# Edits at a Nanobody Interface: Reading a Helix-and-Loop Surface

## The surface and the starting binder

The surface covered here is a mixed one. Parts of two helices supply positive charge and some greasy patches, and neighboring loops add a tyrosine, a proline and backbone groups open to hydrogen bonding. It belongs to an HNH domain-containing protein from Cyanophyceae. HNH domains are best known from nucleases.

Target sequence: MATACFGECPLCGRSLKLTFHHLIPKKLHRRTRFKKAYSKAELNQGVWICRLCHDGIHDHYDEMALAKHFPTLESIKTDPKIQRHAEWVAKQKVRC

The binder is a nanobody, a single antibody domain that reaches its target mainly through three loops, CDR1, CDR2 and CDR3.

Starting binder sequence: EVQLVESGGGLVQAGGSLRLSCVASGITIKNGVYAWYRQPPGNERDWVATITVLGTNYADSVKGRFTVSRDNAKNTLYLQMNSLEPEDTATYYCWDLFDEIWGQGTLVTVSS

Numbering is sequential along each chain as shown, not an antibody scheme. Nothing here was tested at the bench: structures and effects on binding alike are computed by a model.

In the starting model, CDR3 covers the helical side. Binder Phe98 sits among the target's Phe34, Met64, Ala67 and Lys68, while Asp99 forms a salt bridge with Lys68. Binder Trp95, Leu97 and Glu100 gather around the target's Arg33, with Glu100 pairing to its charge. CDR2 covers Ala37, Tyr38, Glu42, Gln45 and Pro71 of the target, and Val33 in CDR1 touches Tyr38.

Each candidate below carries one or two edits to the parent, which is the best design so far. An edit is carried forward only if its candidate becomes the new parent.

## I27L + F98K

A change is made to the binder: I27L + F98K. The predicted outcome for binding is a large decline, and the parent stays. Ile27, in CDR1, has no steady contact with the target. Phe98, in CDR3, lies against the target's Phe34, Met64, Ala67 and Lys68. The model cannot place the candidate with confidence, so its new contacts cannot be read. A likely reason is that Lys98 brings positive charge to a greasy pocket that already has Lys68 at its edge, though the two edits were not separated.

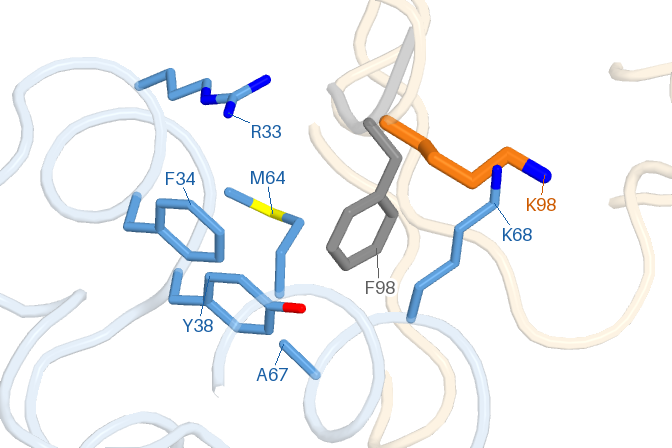
Close-up of F98K, the variant laid onto the earlier design's pose, near target Phe34, Met64, Ala67 and Lys68, with the old side chain gray, the new one orange and the target's residues blue. These views use one predicted model apiece and draw its polar contacts as dashes; the text counts only contacts that most of the models share.

## T50F + L54Y

T50F + L54Y, when placed in the parent, is predicted to shift binding favorably, and the candidate becomes the new parent. Both positions are in CDR2. Thr50 touched the target's Ala37 and hydrogen-bonded to its backbone; Phe50 gives up that bond and packs on Lys36 and Ala37. Leu54 lay on Glu42 and Gln45; Tyr54 keeps both, adds Ile24, Tyr38 and Pro71, and hydrogen-bonds to the backbone of Pro71. Hydrogen bonds from binder Thr52 and Asn57 to Glu42 are lost. The larger aromatic surface probably outweighs them, but the pair does not show which edit matters more.

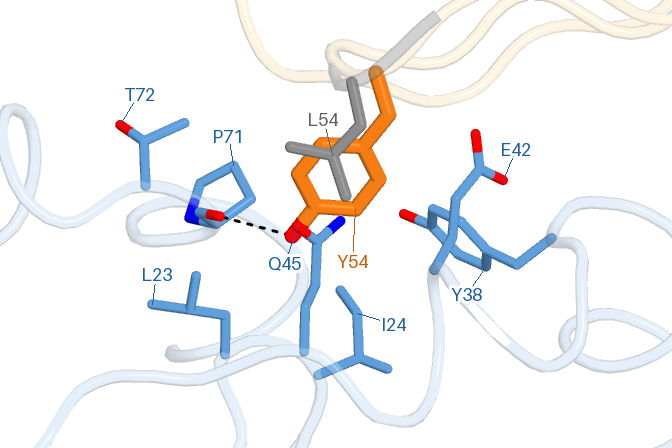
Close-up of L54Y beside target Ile24, Tyr38, Glu42, Gln45 and Pro71.

## F50Y + T52V

The model suggests that F50Y + T52V leaves affinity for the target lower than before, so the parent stays. Both residues are in CDR2. Tyr50 still rests on the target's Lys36 and Ala37, and Val52 still rests on Ala37 and Tyr38, just as Phe50 and Thr52 did. The contacts therefore do not explain the decline. Each edit changes polarity, one adding a hydroxyl and the other removing one, and either could be responsible.

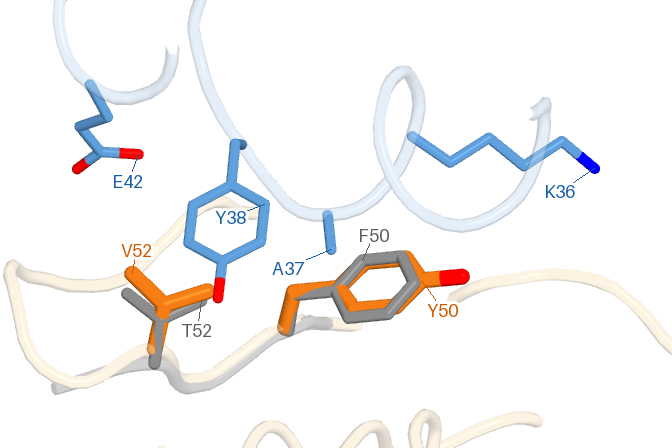
Close-up of F50Y and T52V near target Lys36, Ala37, Tyr38 and Glu42.

## Y54N + N57M

In this binder, Y54N + N57M is predicted to reduce binding greatly, and the parent stays. In CDR2 of the parent, Tyr54 spans the target's Ile24, Tyr38, Glu42, Gln45 and Pro71, and Asn57 hydrogen-bonds to the backbone of Ala37. The candidate has no reliably modelled position on the target. Asparagine is too small to replace the tyrosine's aromatic surface, and methionine cannot replace Asn57's side-chain hydrogen bond; the loss may come from either or both.

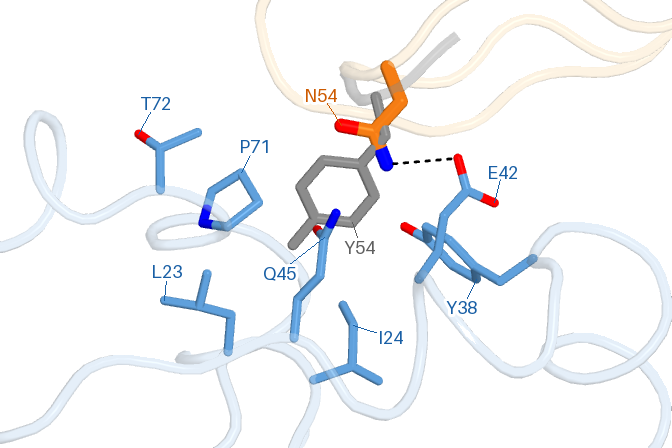
Close-up of Y54N near target Ile24, Tyr38, Glu42, Gln45 and Pro71.

## F50Y + Y54D

A change is made to the binder: F50Y + Y54D. The predicted outcome is a large decline, and the parent stays. Phe50 packs on the target's Lys36 and Ala37, while Tyr54 bridges from Ile24 to Pro71. The model gives no trustworthy placement for the new pair. Asp54 would lack the ring and put negative charge near the target's Glu42, a plausible source of trouble, although F50Y may contribute.

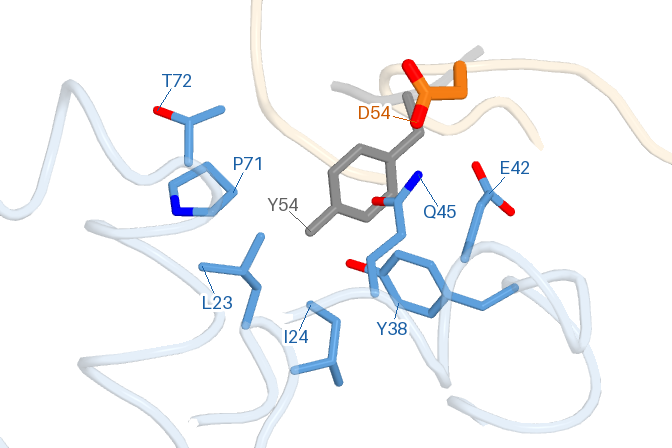
Close-up of Y54D near target Ile24, Tyr38, Glu42, Gln45 and Pro71.

## Y54W + F98I

Y54W + F98I, when placed in the parent, is predicted to shift binding unfavorably, and the parent stays. Trp54 in CDR2 keeps the target's Tyr38, Glu42 and Gln45 but loses Ile24, Pro71 and the hydrogen bond to Pro71's backbone. In CDR3, Ile98 touches the same target residues as Phe98 did. Binder Asn31 gains a hydrogen bond to the backbone of His69, while Asn57 loses its bond to the backbone of Ala37. The poorer reach of Trp54 may explain the decline, but replacing the aromatic ring at 98 could also matter.

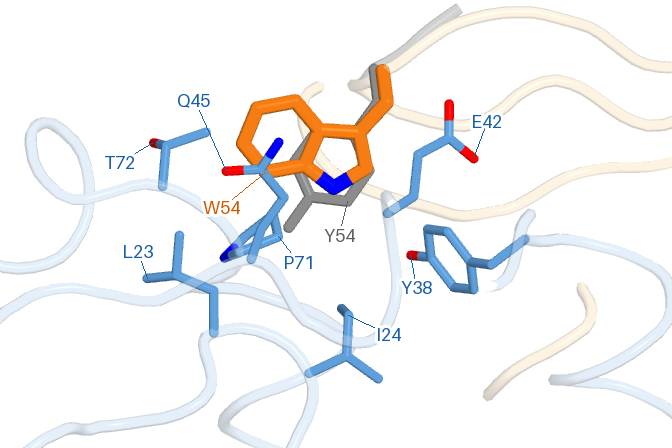
Close-up of Y54W near target Ile24, Tyr38, Glu42, Gln45 and Pro71.

## F50T + T52S

The model suggests that F50T + T52S leaves affinity for the target about where it was, so the parent stays. In CDR2, Thr50 keeps the target's Ala37 but not Lys36, and Ser52 makes only slight contact with Tyr38 and Glu42. Binder Asn57 now hydrogen-bonds to Glu42, while Asn31 loses Pro71 and Val53 loses Thr72. The new hydrogen bond may offset some of the lost packing. The result also hints that Phe50 is not essential while Tyr54 is present.

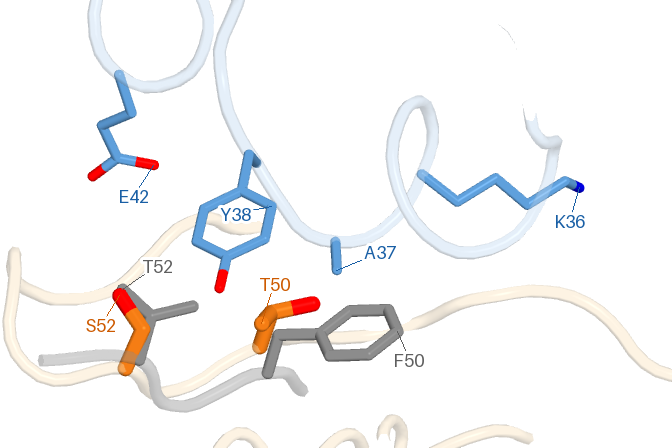
Close-up of F50T and T52S near target Lys36, Ala37, Tyr38 and Glu42.

## N57Y

In this binder, N57Y is predicted to reduce binding, and the parent stays. Asn57, near the end of CDR2, hydrogen-bonds to the backbone of the target's Ala37. Tyr57 bonds to Glu42 instead. As the only edit, it carries the blame: exchanging one hydrogen bond for another does not pay here, perhaps because the much larger tyrosine is harder to accommodate.

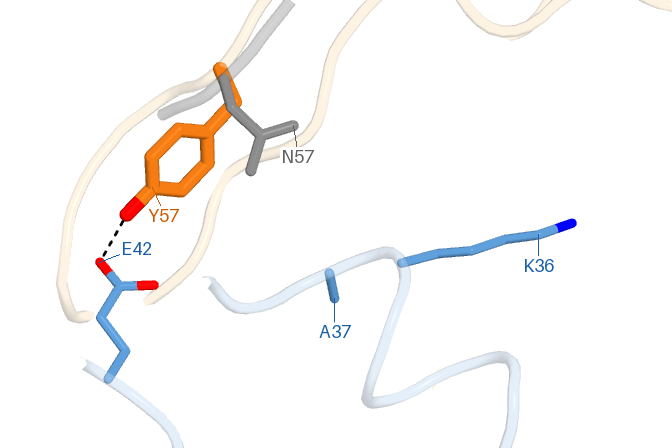
Close-up of N57Y near target Lys36, Ala37 and Glu42.

## F50I + F98I

A change is made to the binder: F50I + F98I. The predicted outcome for binding is a decline, and the parent stays. Ile50 in CDR2 holds the target's Ala37 but loses Lys36. Ile98 in CDR3 holds Phe34 and Lys68 but loses Met64 and Ala67, while its backbone gains a hydrogen bond to Arg33. Asn31 gains contact with His69 and a hydrogen bond to its backbone, but Tyr54 loses Ile24 and Pro71, and Asn57 loses its bond to Ala37's backbone. Isoleucine is greasy but lacks an aromatic ring, which may be why it covers less of the target at both positions.

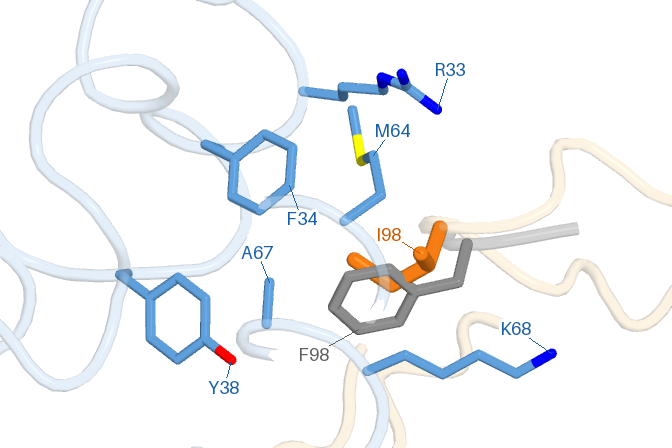
Close-up of F98I near target Arg33, Phe34, Met64, Ala67 and Lys68.

## W95D

W95D, when placed in the parent, is predicted to shift binding strongly in the unfavorable direction, and the parent stays. Trp95, in CDR3, packs on the target's Arg33. With Asp95 the model finds no dependable arrangement. Aspartate could in principle attract arginine, yet the prediction suggests that its charge does not make up for the tryptophan's broad aromatic face. This edit stands alone, so the loss belongs to position 95.

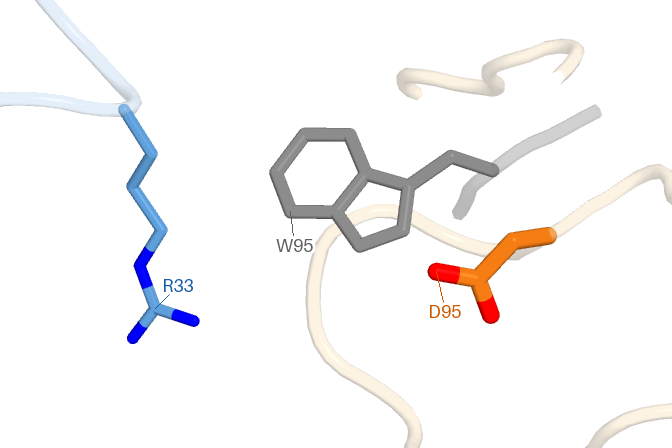
Close-up of W95D near target Arg33.

## F50W + T52I

The model suggests that F50W + T52I leaves affinity for the target lower than before, and the parent stays. Trp50 in CDR2 keeps the target's Lys36 and Ala37 and even gains a hydrogen bond to the backbone of Lys36. Ile52 keeps Tyr38 but loses Ala37. Elsewhere, Tyr54 loses Ile24, Asn57 loses its bond to Ala37's backbone, and Trp95 loses Arg33. The added bulk may disturb these neighbors, so a local gain comes with losses across the interface.

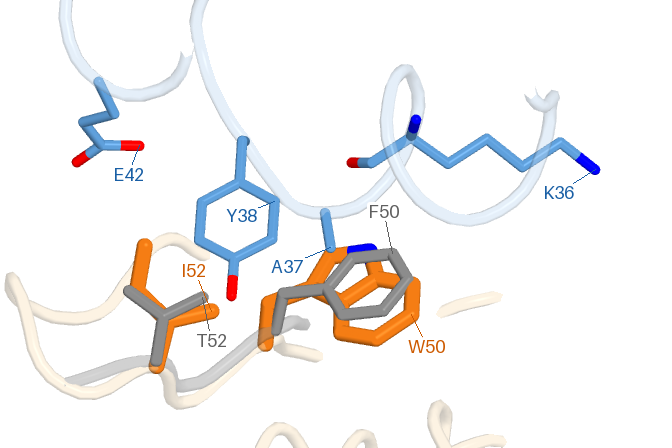
Close-up of F50W and T52I near target Lys36, Ala37, Tyr38 and Glu42.

## Y54T + F98E

In this binder, Y54T + F98E is predicted to reduce binding greatly, and the parent stays. Tyr54 in CDR2 and Phe98 in CDR3 anchor opposite sides of the interface, the first around the target's Tyr38 and Pro71, the second around Phe34 and Met64. No firm pose emerges for the candidate. Thr54 is much smaller than tyrosine, and Glu98 would place a charge among greasy residues, even with the target's Lys68 nearby. Either could account for the loss.

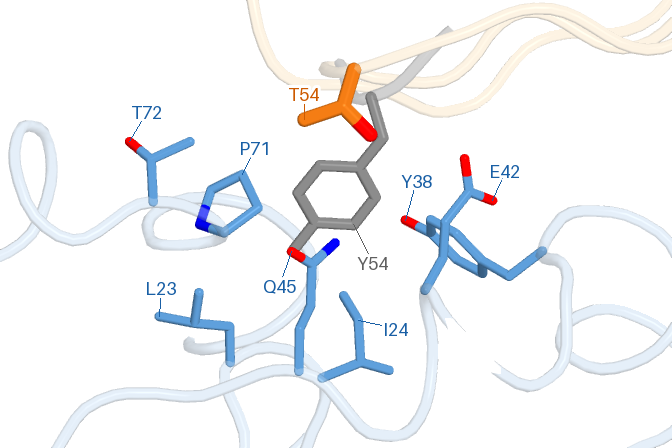
Close-up of Y54T, the variant laid onto the earlier design's pose, near target Ile24, Tyr38, Glu42, Gln45 and Pro71.

## Y54I + E100W

A change is made to the binder: Y54I + E100W. The predicted outcome is a large decline, and the parent stays. Tyr54 supplies broad CDR2 contact and a hydrogen bond to the backbone of the target's Pro71; Glu100, in CDR3, forms a salt bridge with Arg33. The candidate's pose is too uncertain to interpret. Ile54 has neither ring nor hydroxyl, and Trp100 has no negative charge to offer the arginine, so both edits are suspect.

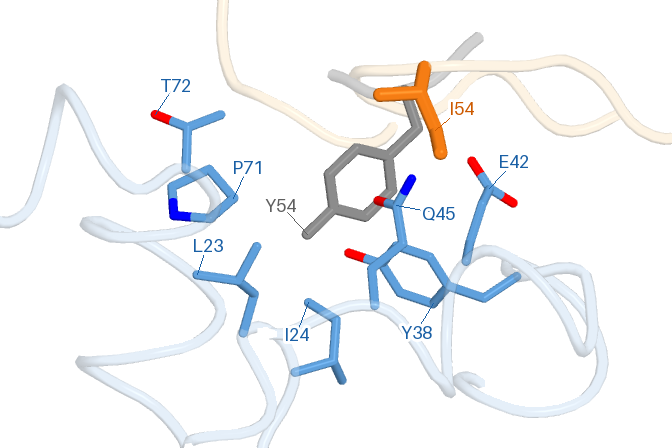
Close-up of Y54I near target Ile24, Tyr38, Glu42, Gln45 and Pro71.

## V33A

V33A, when placed in the parent, is predicted to shift binding favorably, and the candidate becomes the new parent. Val33, in CDR1, packs on the target's Tyr38; the smaller Ala33 hardly reaches it. Binder Asn31 gains a hydrogen bond to the backbone of His69, while Asn57 loses its bond to the backbone of Ala37. These contacts do not clearly explain the gain. Less bulk at 33 may let the surrounding loops settle better, but that is only a possibility.

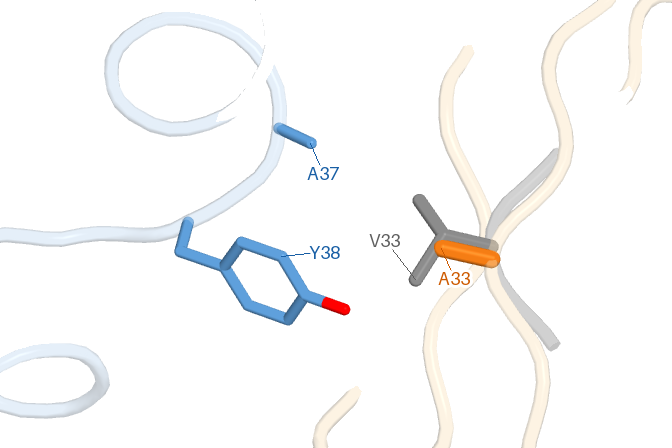
Close-up of V33A near target Ala37 and Tyr38.

## F50D + Y54L

The model suggests that F50D + Y54L leaves affinity for the target far lower than before, and the parent stays. In CDR2, Asp50 touches Ala37 but no longer Lys36. Leu54 keeps the target's Ile24, Tyr38 and Glu42 but loses Gln45, Pro71 and the hydrogen bond to Pro71's backbone. The Gly55 backbone gains a hydrogen bond to Glu42 and Asn57 gains one to the backbone of Ala37, while Asn31 loses its bond to His69. The new hydrogen bonds evidently do not compensate for losing both aromatic side chains.

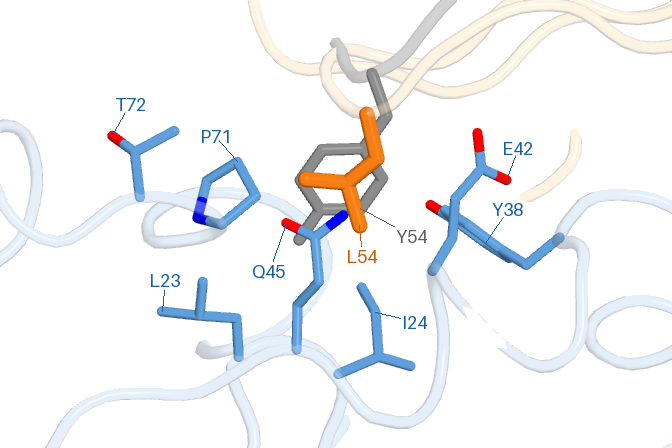
Close-up of Y54L near target Ile24, Tyr38, Glu42, Gln45 and Pro71.

## Y54I + E100D

In this binder, Y54I + E100D is predicted to reduce binding greatly, and the parent stays. Tyr54 again gives up its ring and hydroxyl in CDR2. In CDR3, Asp100 keeps the negative charge that Glu100 directs at the target's Arg33, but on a shorter side chain. The modelled pose is not reliable enough to show what either new residue touches, and the pair alone cannot divide the loss between them.

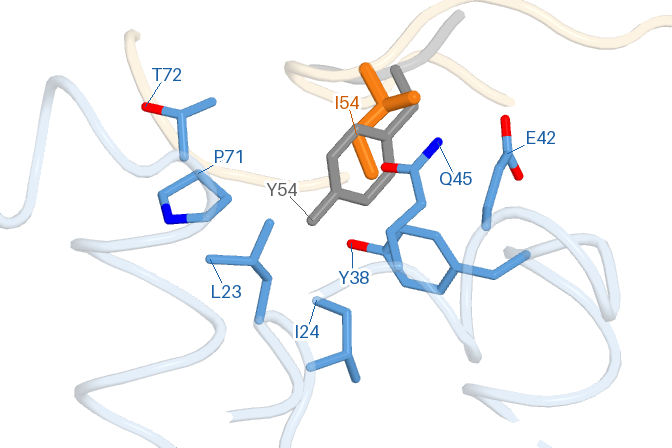
Close-up of Y54I near target Ile24, Tyr38, Glu42, Gln45 and Pro71.

## E100D

A change is made to the binder: E100D. The predicted outcome for binding is a decline, and the parent stays. Glu100 packs on the target's Arg33 and forms a salt bridge with it; Asp100 makes only marginal contact. Binder Asn31 also loses its hydrogen bond to His69's backbone. The shorter acid probably cannot reach the arginine as well. Since this decline is smaller than the one for Y54I + E100D on the same parent, Y54I appears to add harm of its own.

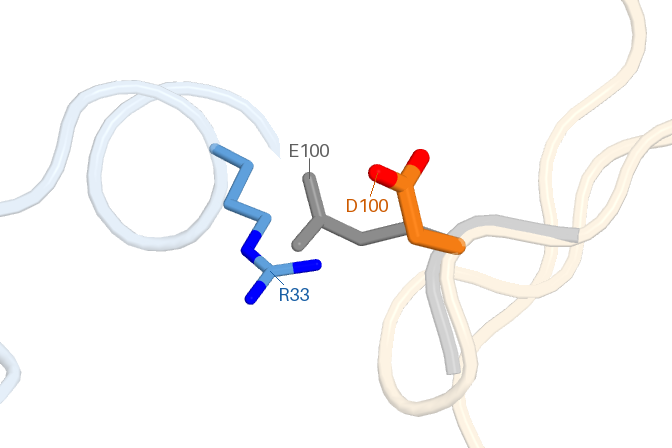
Close-up of E100D near target Arg33.

## Y54W + L97Y

Y54W + L97Y, when placed in the parent, is predicted to shift binding strongly in the unfavorable direction, and the parent stays. Leu97, in CDR3, packs on the target's Arg33 and Phe34, and its backbone hydrogen-bonds to Arg33. Tyr54 holds the CDR2 side. The model offers no settled pose for the candidate. Both edits add bulk, and Tyr97 also puts a polar hydroxyl where a compact greasy side chain sat; their shares of the loss remain unknown.

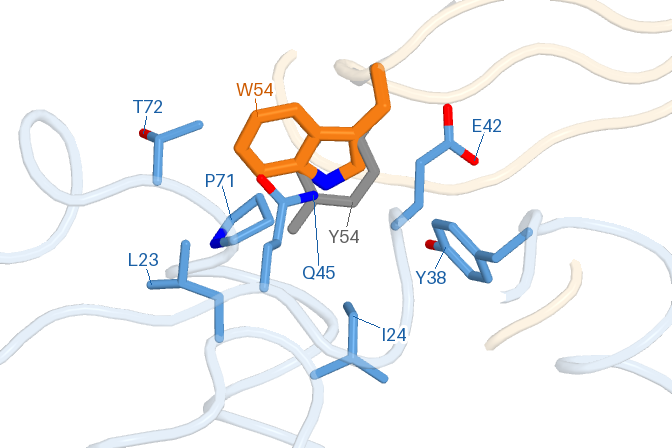
Close-up of Y54W, the variant laid onto the earlier design's pose, near target Ile24, Tyr38, Glu42, Gln45 and Pro71.

## N31I + V53A

The model suggests that N31I + V53A leaves affinity for the target higher than before, and the candidate becomes the new parent. Asn31, in CDR1, packed on the target's Pro71 and hydrogen-bonded to the backbone of His69; Ile31 packs on Lys68 and His69 instead. In CDR2, Ala53 keeps Pro71 but loses Thr72. Tyr54 gains a hydrogen bond to Gln45. The greasy surface of Ile31 may repay the lost hydrogen bond, but the two edits are not separated.

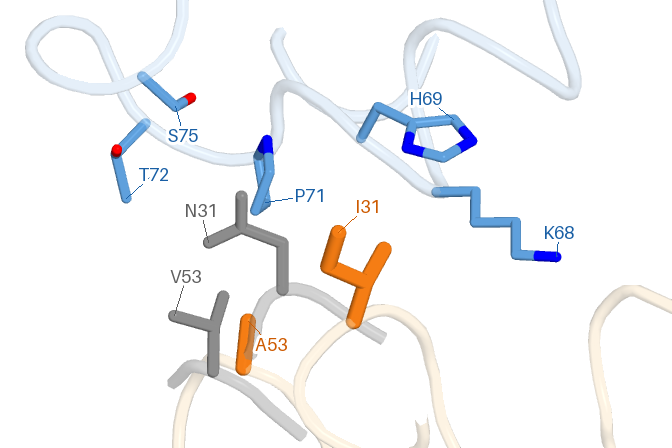
Close-up of N31I and V53A near target Lys68, His69, Pro71 and Thr72.

## The final design

The last parent is the best design overall, and its predicted binding is far better than that of the starting binder. It carries N31I, V33A, T50F, V53A and L54Y.

Final binder sequence: EVQLVESGGGLVQAGGSLRLSCVASGITIKIGAYAWYRQPPGNERDWVAFITAYGTNYADSVKGRFTVSRDNAKNTLYLQMNSLEPEDTATYYCWDLFDEIWGQGTLVTVSS

Its interface is modelled with confidence. Tyr54 spans Ile24, Tyr38, Glu42, Gln45 and Pro71 of the target, with hydrogen bonds to Gln45 and to the backbone of Pro71. The original CDR3 contacts remain in place.

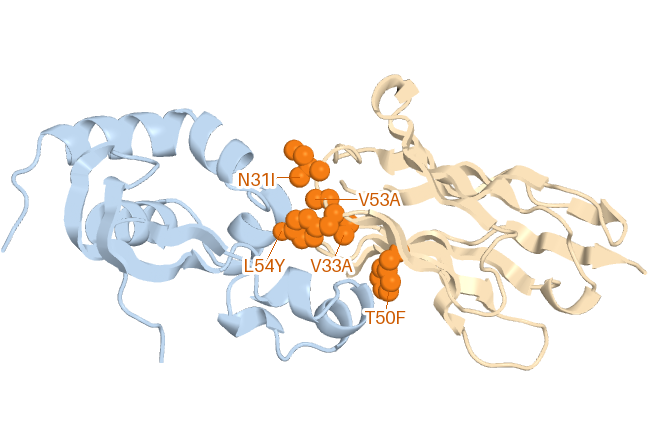
The whole final complex, with the target pale blue, the binder pale orange and the side chains that differ from the start shown as orange spheres.

## What this target wants from a binder

The predictions favor keeping CDR3 as it began. At 95, a broad aromatic residue suits the target's Arg33, and aspartate alone is very costly. At 100, glutamate is favored over the shorter aspartate. At 98, phenylalanine suits the pocket around Phe34 and Met64; isoleucine appears in weaker candidates and charged residues in much weaker ones, always alongside another edit. Leu97 is also best left alone, on thinner evidence. Asp99, never edited, keeps its salt bridge with Lys68 in the final model.

In CDR2, the predictions favor tyrosine at 54, which combines an aromatic ring with hydrogen bonding. Every replacement tried there accompanies a decline, though always with a second edit; the comparison through E100D gives the clearest sign that isoleucine itself hurts. Position 50 is less strict: phenylalanine works, threonine was about equal when paired with T52S, and tyrosine, tryptophan, isoleucine and aspartate all appear in weaker pairs. At 52, threonine or serine looks safer than valine or isoleucine, which suggests a small side chain with a hydroxyl. Asparagine at 57 is favored over tyrosine.

In CDR1, the predictions favor a small alanine at 33, for reasons the contacts leave open. Isoleucine at 31 with alanine at 53 is favored as a pair, so neither can claim the gain alone.

The main things to avoid are charge in the greasy pocket at 98, loss of the aromatic surface at 54 or 95, and extra bulk that gains one contact while disturbing its neighbors.